Side-chain swaps in a minibinder against a Poribacteria zinc/iron-chelating domain protein

The binder covered two adjoining surfaces of its target, a zinc/iron-chelating domain-containing protein from a Poribacteria bacterium. One was a proline-containing loop beside a helix. The other was a face of strands carrying aromatic and aliphatic side chains, bordered by arginines and a largely acidic loop.

Target sequence: MGVNKECGSCTMCCKLLGIPEIQKPANQWCENCNVGKGCQIYQNRPFSCHQFDCLWLQLDGIPEEFRPDKTQVVLSLTDHYDEDIVAYCDPDTPDNWRNGAFGKWLLNTANKLSERLFVVCGDDRKVVRLGSVATDKKSKV

Starting binder, 63 residues: MLTLREVVERLARDPYLREVYGMPPVSELSDEEVRAWYDKMKKYGIPEGNELMLKLEADYGVR

A model of the two together, with the target as the first chain:
Amino acid sequence: MGVNKECGSCTMCCKLLGIPEIQKPANQWCENCNVGKGCQIYQNRPFSCHQFDCLWLQLDGIPEEFRPDKTQVVLSLTDHYDEDIVAYCDPDTPDNWRNGAFGKWLLNTANKLSERLFVVCGDDRKVVRLGSVATDKKSKV
Amino acid sequence: MLTLREVVERLARDPYLREVYGMPPVSELSDEEVRAWYDKMKKYGIPEGNELMLKLEADYGVR
Repeated sequence: MGVNKECGSCTMCCKLLGIPEIQKPANQWCENCNVGKGCQIYQNRPFSCHQFDCLWLQLDGIPEEFRPDKTQVVLSLTDHYDEDIVAYCDPDTPDNWRNGAFGKWLLNTANKLSERLFVVCGDDRKVVRLGSVATDKKSKV
Repeated sequence: MLTLREVVERLARDPYLREVYGMPPVSELSDEEVRAWYDKMKKYGIPEGNELMLKLEADYGVR
């Protein structure tokens, strides 16, 4: 976890991520979430919620303006077999993962890490392959 | 290509995922039940299980 970061008023993962212990499907607000203020049961969160730290929380170098409630994208660093970034996107704003300074930063970061980005939006799931082909990278700088 | 059963079997190797989803042993599941569990794990999508599914789908394909 990044030394200087905490969720503050960000509750975006309470919408996008599923919580099987309480039968909360992905992409729906949790009943225990005070949206924009915090989890009402934070100290007694289900184990699934304890297990998850979004990438923004993990890295001090990610700017405040990329906090998930501001981008509507929750980032995860996964290391099943090798390291990859997964972007969990709000279905209400499905293209935010590739927009503006955030999109440029995300694509560059994922390209440096593994040359691909997993994008999940509702039931849609895809891998964006980035690689050494620089045209998309340069055009988004 | 992986079958749905093979994907669910790989997910079920993690005792945390078995417990969180309340899975019976995969060997006891019919093919229809395997699909139902696959769909349930996608729907409730905790990162640990969902991210393994994504990587298996991307790296091997699923049928």

All structures and effects on binding described here are a prediction model's estimates, and none was measured. Each design was made from the best one so far, called the parent sequence, and its swaps were carried forward only if it improved on that parent. Swaps always refer to binder residues.

After V20Y, Y21V and P47I, predicted binding of the target deteriorated. In the parent, V20 and Y21 of helix 2 had rested against target P20, and P47 of helix 4 against target L17 and F52. The variant could not be placed reliably on the target, so the loss could not be traced to any one swap.

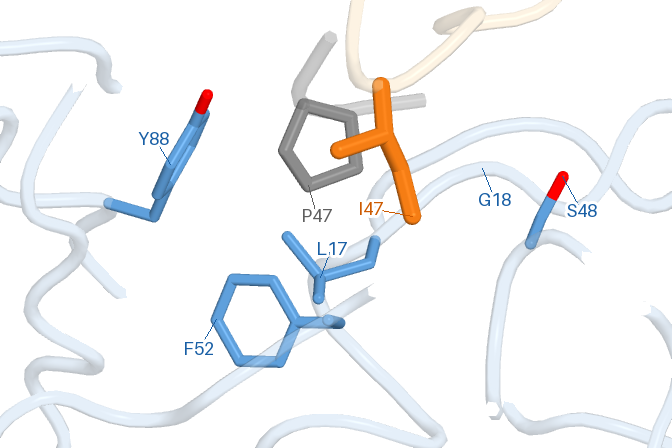
P47I near target L17, G18, S48, F52 and Y88, with the old side chain gray, the new one orange and target residues blue. The close-ups each come from a single predicted structure, whose polar contacts are dashed; some don't hold up in repeat predictions, and the text doesn't count them.

Per the model, Y16E in helix 2 probably did not alter affinity. The glutamate kept the tyrosine's contact with target F47 but lost its hydrogen bond to target S48, suggesting that neither the ring nor that bond was essential.

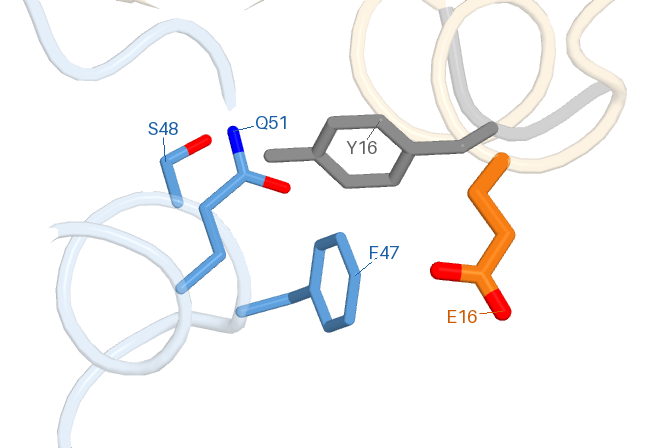
Y16E with target F47, S48 and Q51.

Where L4I and E48Y were made, predicted affinity was preserved. Binder position 4, in helix 1, had no lasting contact with the target in either form. In helix 4, Y48 kept the backbone hydrogen bond to target H80 and added packing against it, while binder N50 lost hydrogen bonds to target Y88 and R125.

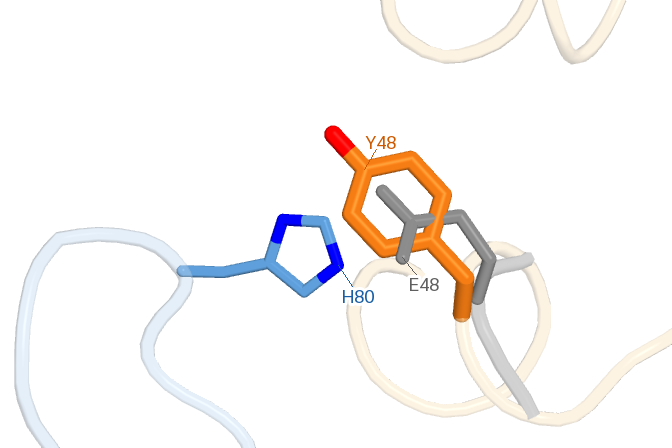
E48Y beside target H80.

The combination of E48Y, N50Y and L54I in helix 4 was notable for leaving computed binding about where it was. Binder Y50 exchanged the asparagine's hydrogen bonds for packing on target Y88 and V120. Meanwhile, position 48 lost its hold on target H80, and I54 retained target V86, F118 and R125 but no longer reached V120. Gains and losses may have cancelled.

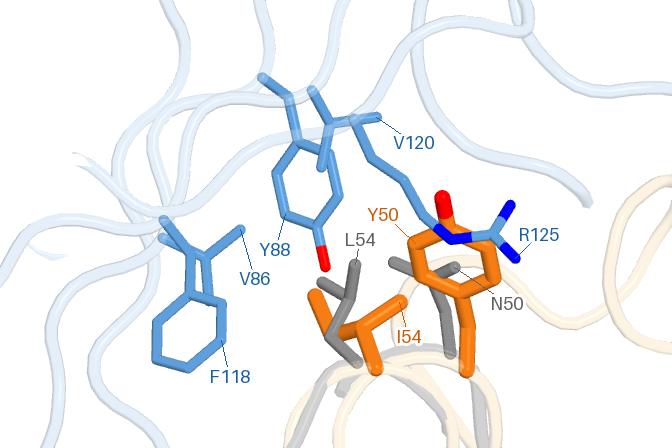
L54I and N50Y with target V86, Y88, F118, V120 and R125.

The modelled complex bearing V20A was likely no different in strength from the parent's. The helix 2 valine had leaned on target P20, whereas alanine only grazed target P20, E21 and S48, so the valine's packing appeared to contribute little.

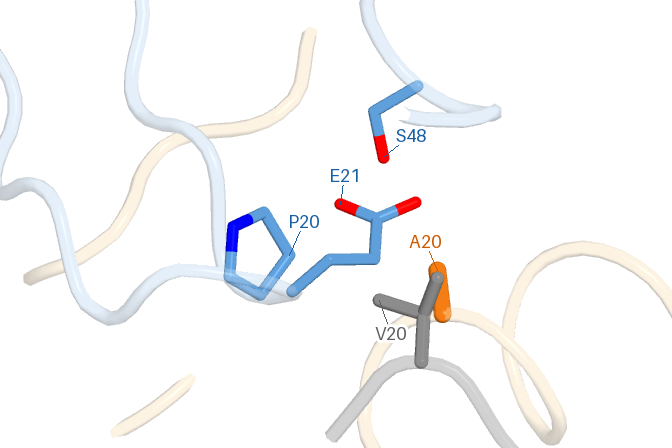
V20A near target P20, E21 and S48.

After N50Y alone, predicted binding improved, and this design became the parent sequence. The asparagine had hydrogen bonded to target Y88 and R125. The tyrosine instead lay against both and against target V120, and binder G45 gained a backbone hydrogen bond with target G18. An aromatic ring probably suited this largely nonpolar face better than a small amide, whose hydrogen bonds compete with water. The result also suggested that E48Y, L54I or both had masked the benefit earlier.

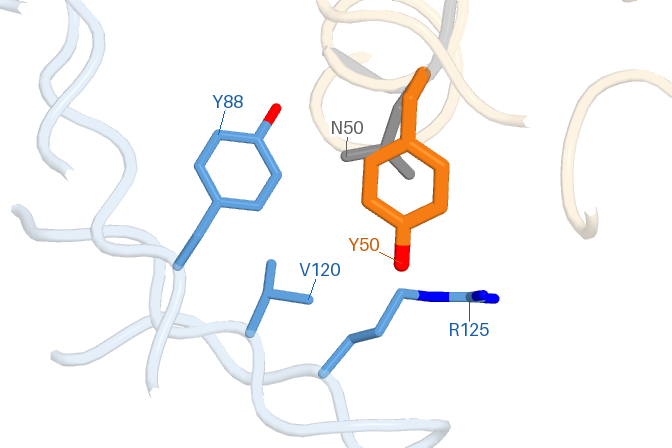
N50Y with target Y88, V120 and R125.

According to the model, L54M probably left affinity unchanged. Methionine covered the same target residues as leucine, V86, F118, V120 and R125, as might be expected of a similarly sized hydrophobic side chain. A new hydrogen bond from binder Y38 to target R125 brought no evident benefit.

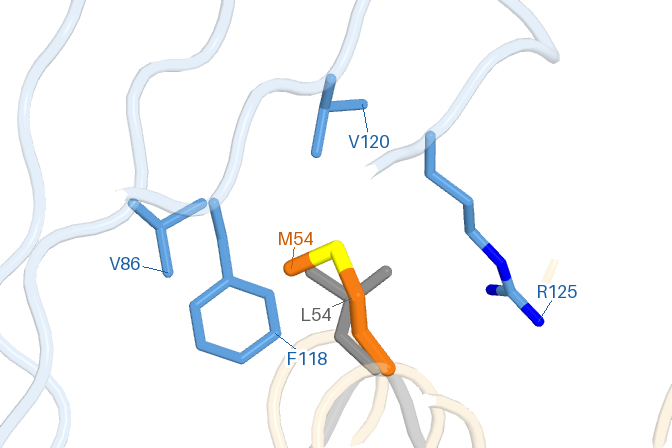
L54M with target V86, F118, V120 and R125.

With G45H, in the loop between binder helices 3 and 4, expected affinity held steady. Histidine kept the backbone hydrogen bond with target G18 and added contacts with target L17 and A26. There was apparently room for a side chain here, but little reward for supplying one.

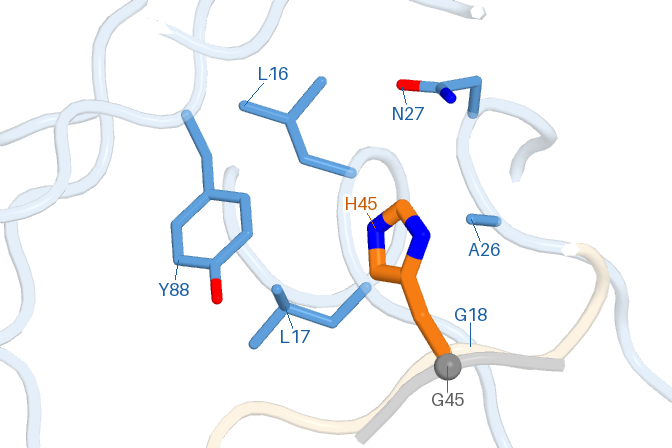
G45H near target L17, G18, A26 and Y88.

V20R, G45P and E51N merited a look because together they did not move predicted binding. Binder R20 lay against target E21, F47 and S48 instead of P20, and P45 kept the backbone bond with target G18. In helix 4, N51 retained the glutamate's hydrogen bonds to target S76 and Y88, hinting that hydrogen bonding mattered more than charge there.

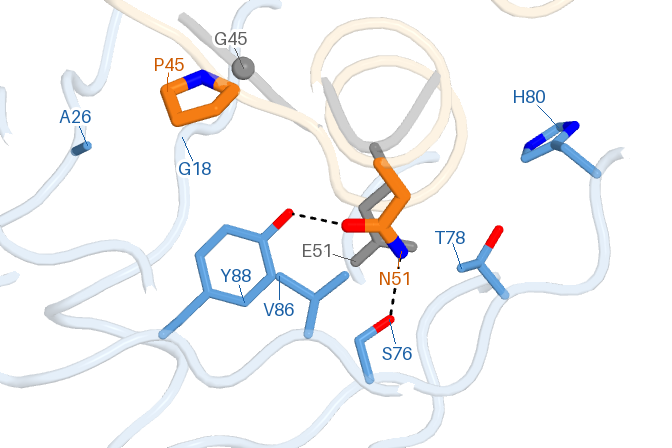
E51N and G45P with target G18, A26, S76, T78, V86 and Y88.

The modelled complex bearing K55H was likely far looser than the parent's. From helix 4, the lysine had formed a salt bridge with target D84 and hydrogen bonds to the backbone of target H80 and D82. Histidine hydrogen bonded to D84 and touched target T78, Y81 and F118, but lost the salt bridge and both of those backbone bonds. A shorter, mostly neutral ring seemed a poor substitute for a flexible cation reaching into an acidic loop.

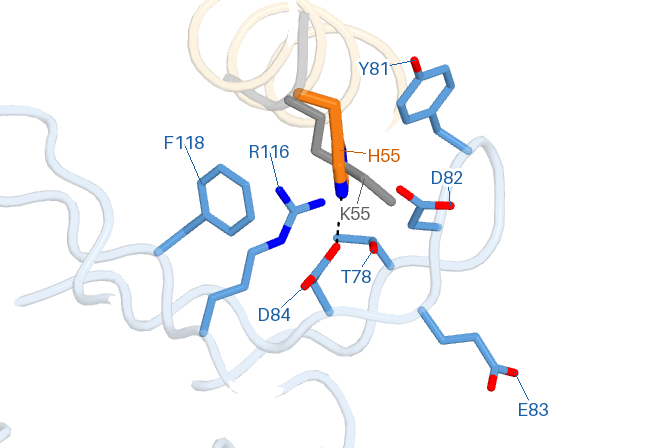
K55H with target T78, Y81, D82, D84 and F118.

Following W37Y, G45N and I46G, predicted binding improved, and all three swaps entered the parent sequence. Binder position 37, in helix 3, made no steady contact before or after. In the loop, N45 and G46 only brushed target G18 and P20, giving up a backbone bond to G18 and the isoleucine's packing on target P20 and S48. However, binder Y44 gained a backbone hydrogen bond with target I19, and binder Y16 a hydrogen bond to target E21. The loop may have settled into a better conformation, although no single swap could be credited.

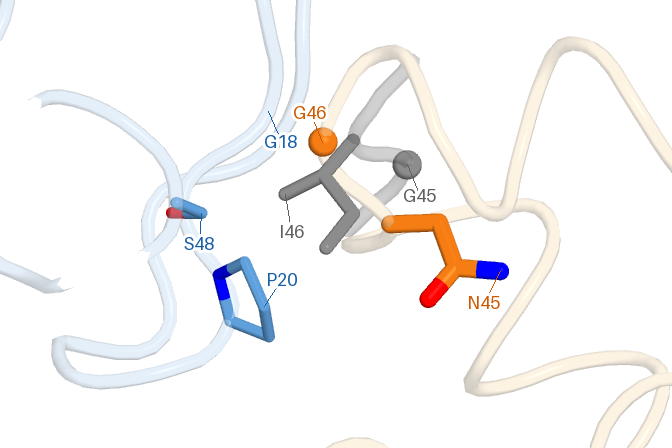
I46G and G45N near target G18, P20 and S48.

Per the model, N45Y with E57R probably lowered affinity sharply. Binder N45 had hardly touched the target, whereas E57 in helix 4 had formed a salt bridge with target R125. No trustworthy arrangement of the new complex emerged. Repulsion between the two arginines was a plausible cause, but an effect of the loop tyrosine could not be excluded.

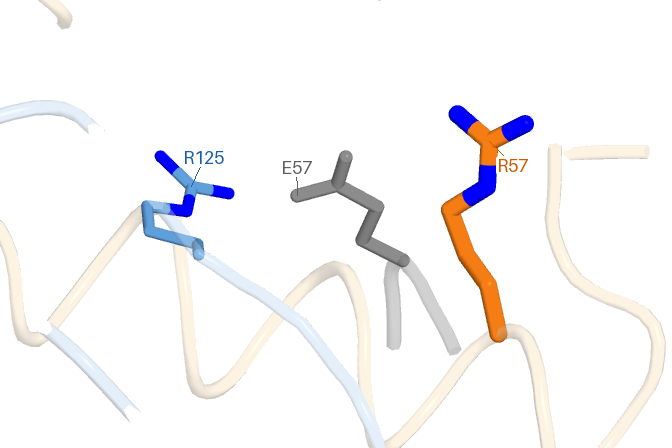
E57R beside target R125, with the variant laid onto the parent's pose.

Where E48Y was made by itself, computed affinity was maintained. In this parent the glutamate already lay against target H80 and bonded to it through the backbone, and tyrosine did the same. An interaction that any backbone can offer may explain the indifference to this swap.

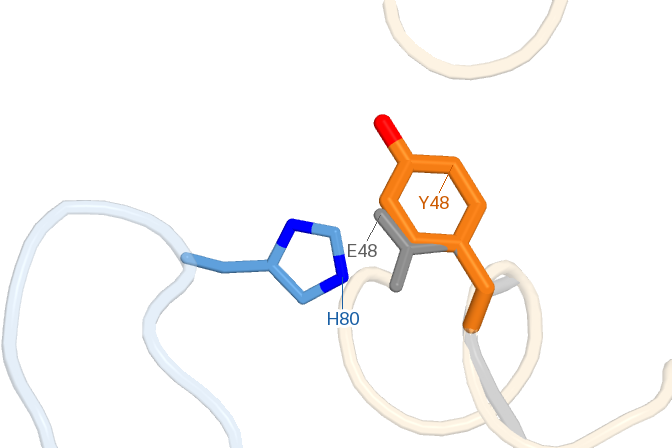
E48Y with target H80.

P47M and L52Y deserved attention because the pair greatly impaired predicted binding. Binder Y52 kept the leucine's contacts with target H80 and Y81, but M47 left target L17 and F52 for P20. Binder Y44 also lost its backbone bond with target I19, and K43 its contact with target P25. The rigid proline at the start of helix 4 may have both fitted its hydrophobic site and positioned the preceding residues, though it was not swapped alone.

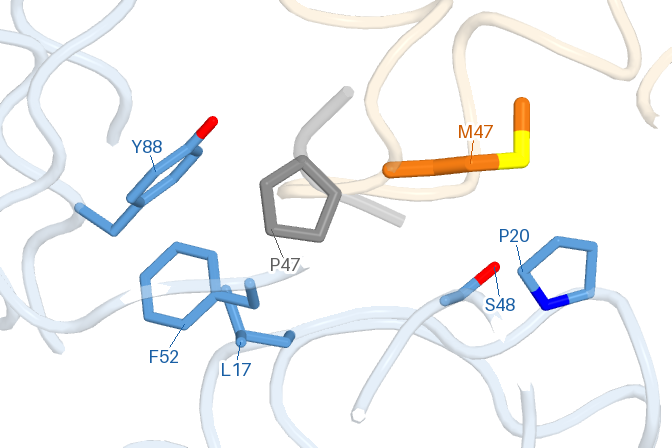
P47M with target L17, P20, S48, F52 and Y88.

The modelled complex bearing Y16R and K42L was likely tighter than the parent's, and both swaps were carried forward. Binder R16 stayed on target F47 while giving up the tyrosine's contacts with target E21. In helix 3, K42 had placed a positive charge near target R125, whereas leucine packed against that arginine. Relief of repulsion was a reasonable explanation, but the two swaps were not separated.

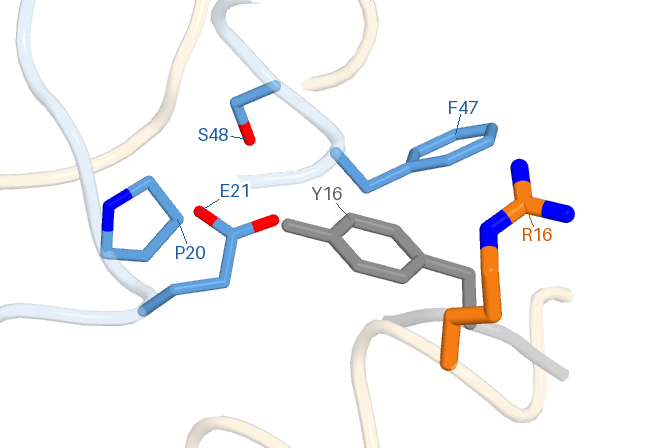
Y16R near target P20, E21, F47 and S48.

After R16N, L52V and D59F, predicted binding weakened. Binder N16 no longer reached target F47, while V52 still touched target H80. In helix 4, F59 replaced a salt bridge to target R116 with packing on target Y81 and R116. Losing either the F47 contact or the charge pair could have accounted for the decline.

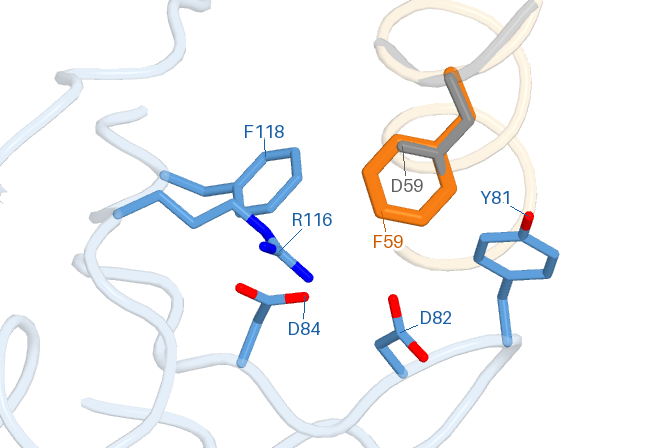
D59F with target Y81, D82, D84, R116 and F118.

By the model's estimate, N45W, Y50M and K55Y probably reduced affinity by a wide margin. Binder W45 gained contacts with target L17, A26 and Y88, and M50 still covered target Y88 and V120, but binder Y44 lost its backbone bond with target I19. Binder Y55 hydrogen bonded to target T78, D82 and D84 without replacing the salt bridge. This agreed with K55H in pointing to the lysine's charge, although the other swaps may have contributed.

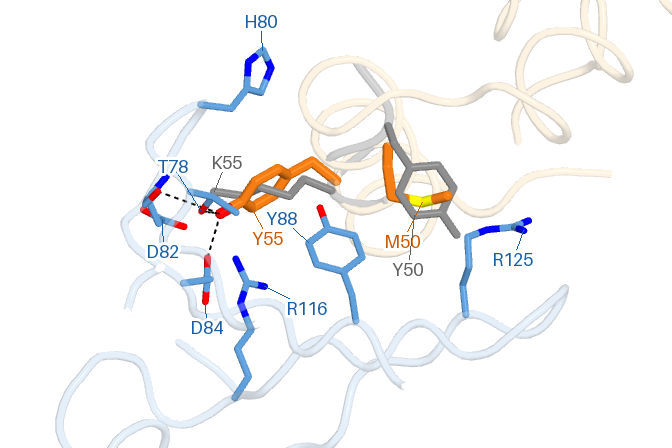
K55Y and Y50M with target T78, H80, D82, D84, Y88 and R125.

Where Y44L, G46Y and E51I were made, expected affinity fell steeply. In helix 3, the tyrosine had spanned target P20, Q23, K24 and P25; leucine kept only P20, and its backbone bond shifted from target I19 to G18. Binder I51 still touched target T78 and V86 but could not hydrogen bond to target S76, T78 or Y88. New packing of binder Y46 on target P20 and S48 apparently did not compensate.

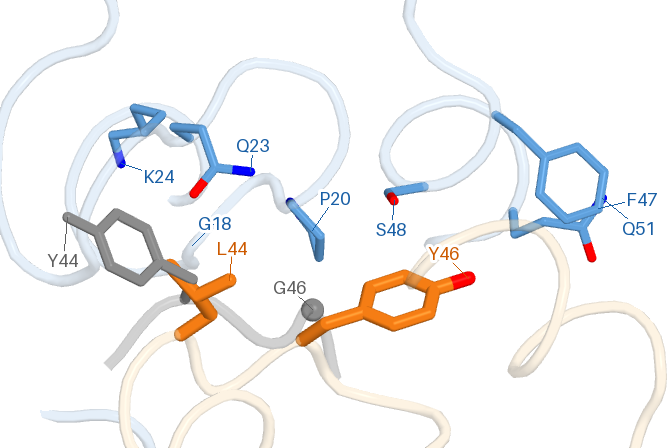
Y44L and G46Y near target G18, P20, Q23, K24 and S48.

R16Y, N45G and K55Y were of interest because together they impaired predicted binding. Binder Y16 regained its hydrogen bond to target E21, and G45, like the asparagine, only skimmed the target. Binder Y55 lay against target T78, H80, Y81, D84 and F118 but made neither the lysine's salt bridge nor its hydrogen bonds. Packing again seemed unable to replace them, though the two reversions may also have had a cost.

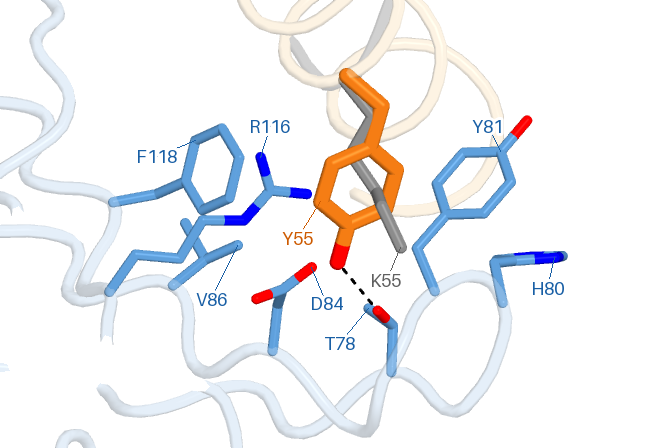
K55Y with target T78, H80, Y81, D84 and F118.

The best design overall carried Y16R, W37Y, K42L, G45N, I46G and N50Y. It was predicted to bind far better than the starting binder, and its interface was modelled with confidence.

Final sequence: MLTLREVVERLARDPRLREVYGMPPVSELSDEEVRAYYDKMLKYNGPEGYELMLKLEADYGVR

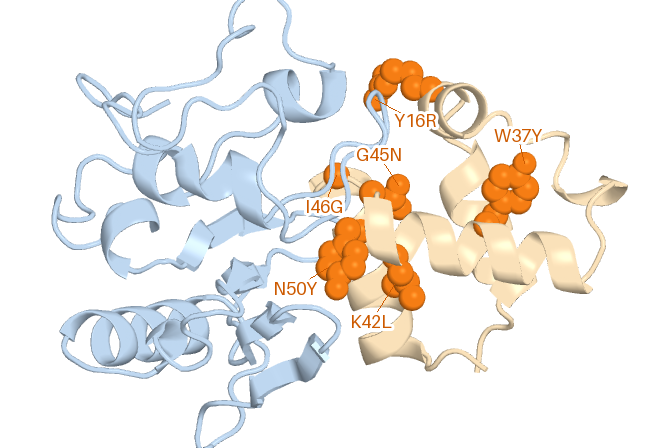
The whole final complex, with the target pale blue, the binder pale orange and side chains that differ from the start as orange spheres.

Taken together, the predictions favored a binder whose helix 4 laid nonpolar side chains across the target's strands: an aromatic ring at position 50 for target Y88 and V120, and leucine or methionine at 54 for target V86 and F118. They strongly favored lysine at 55, paired with target D84 and the neighboring loop backbone. Less directly, combined swaps supported a hydrogen-bonding side chain at binder position 51 for target S76 and Y88, acidic residues at 57 and 59 opposite target R125 and R116, and an uncharged, hydrophobic residue at 42.

Against the target's other loop and helix, the predictions favored binder Y44, a compact P47, glycine at 46 and a side chain at 16 long enough to reach target F47, again largely on the evidence of combined swaps. Binder positions 20, 45 and 48 tolerated single swaps without gain. The changes to avoid, as modelled, were placing positive charge beside target R125, disturbing the loop flanked by binder Y44 and P47, and trading salt bridges or the hydrogen bonds of positions 51 and 55 for packing alone.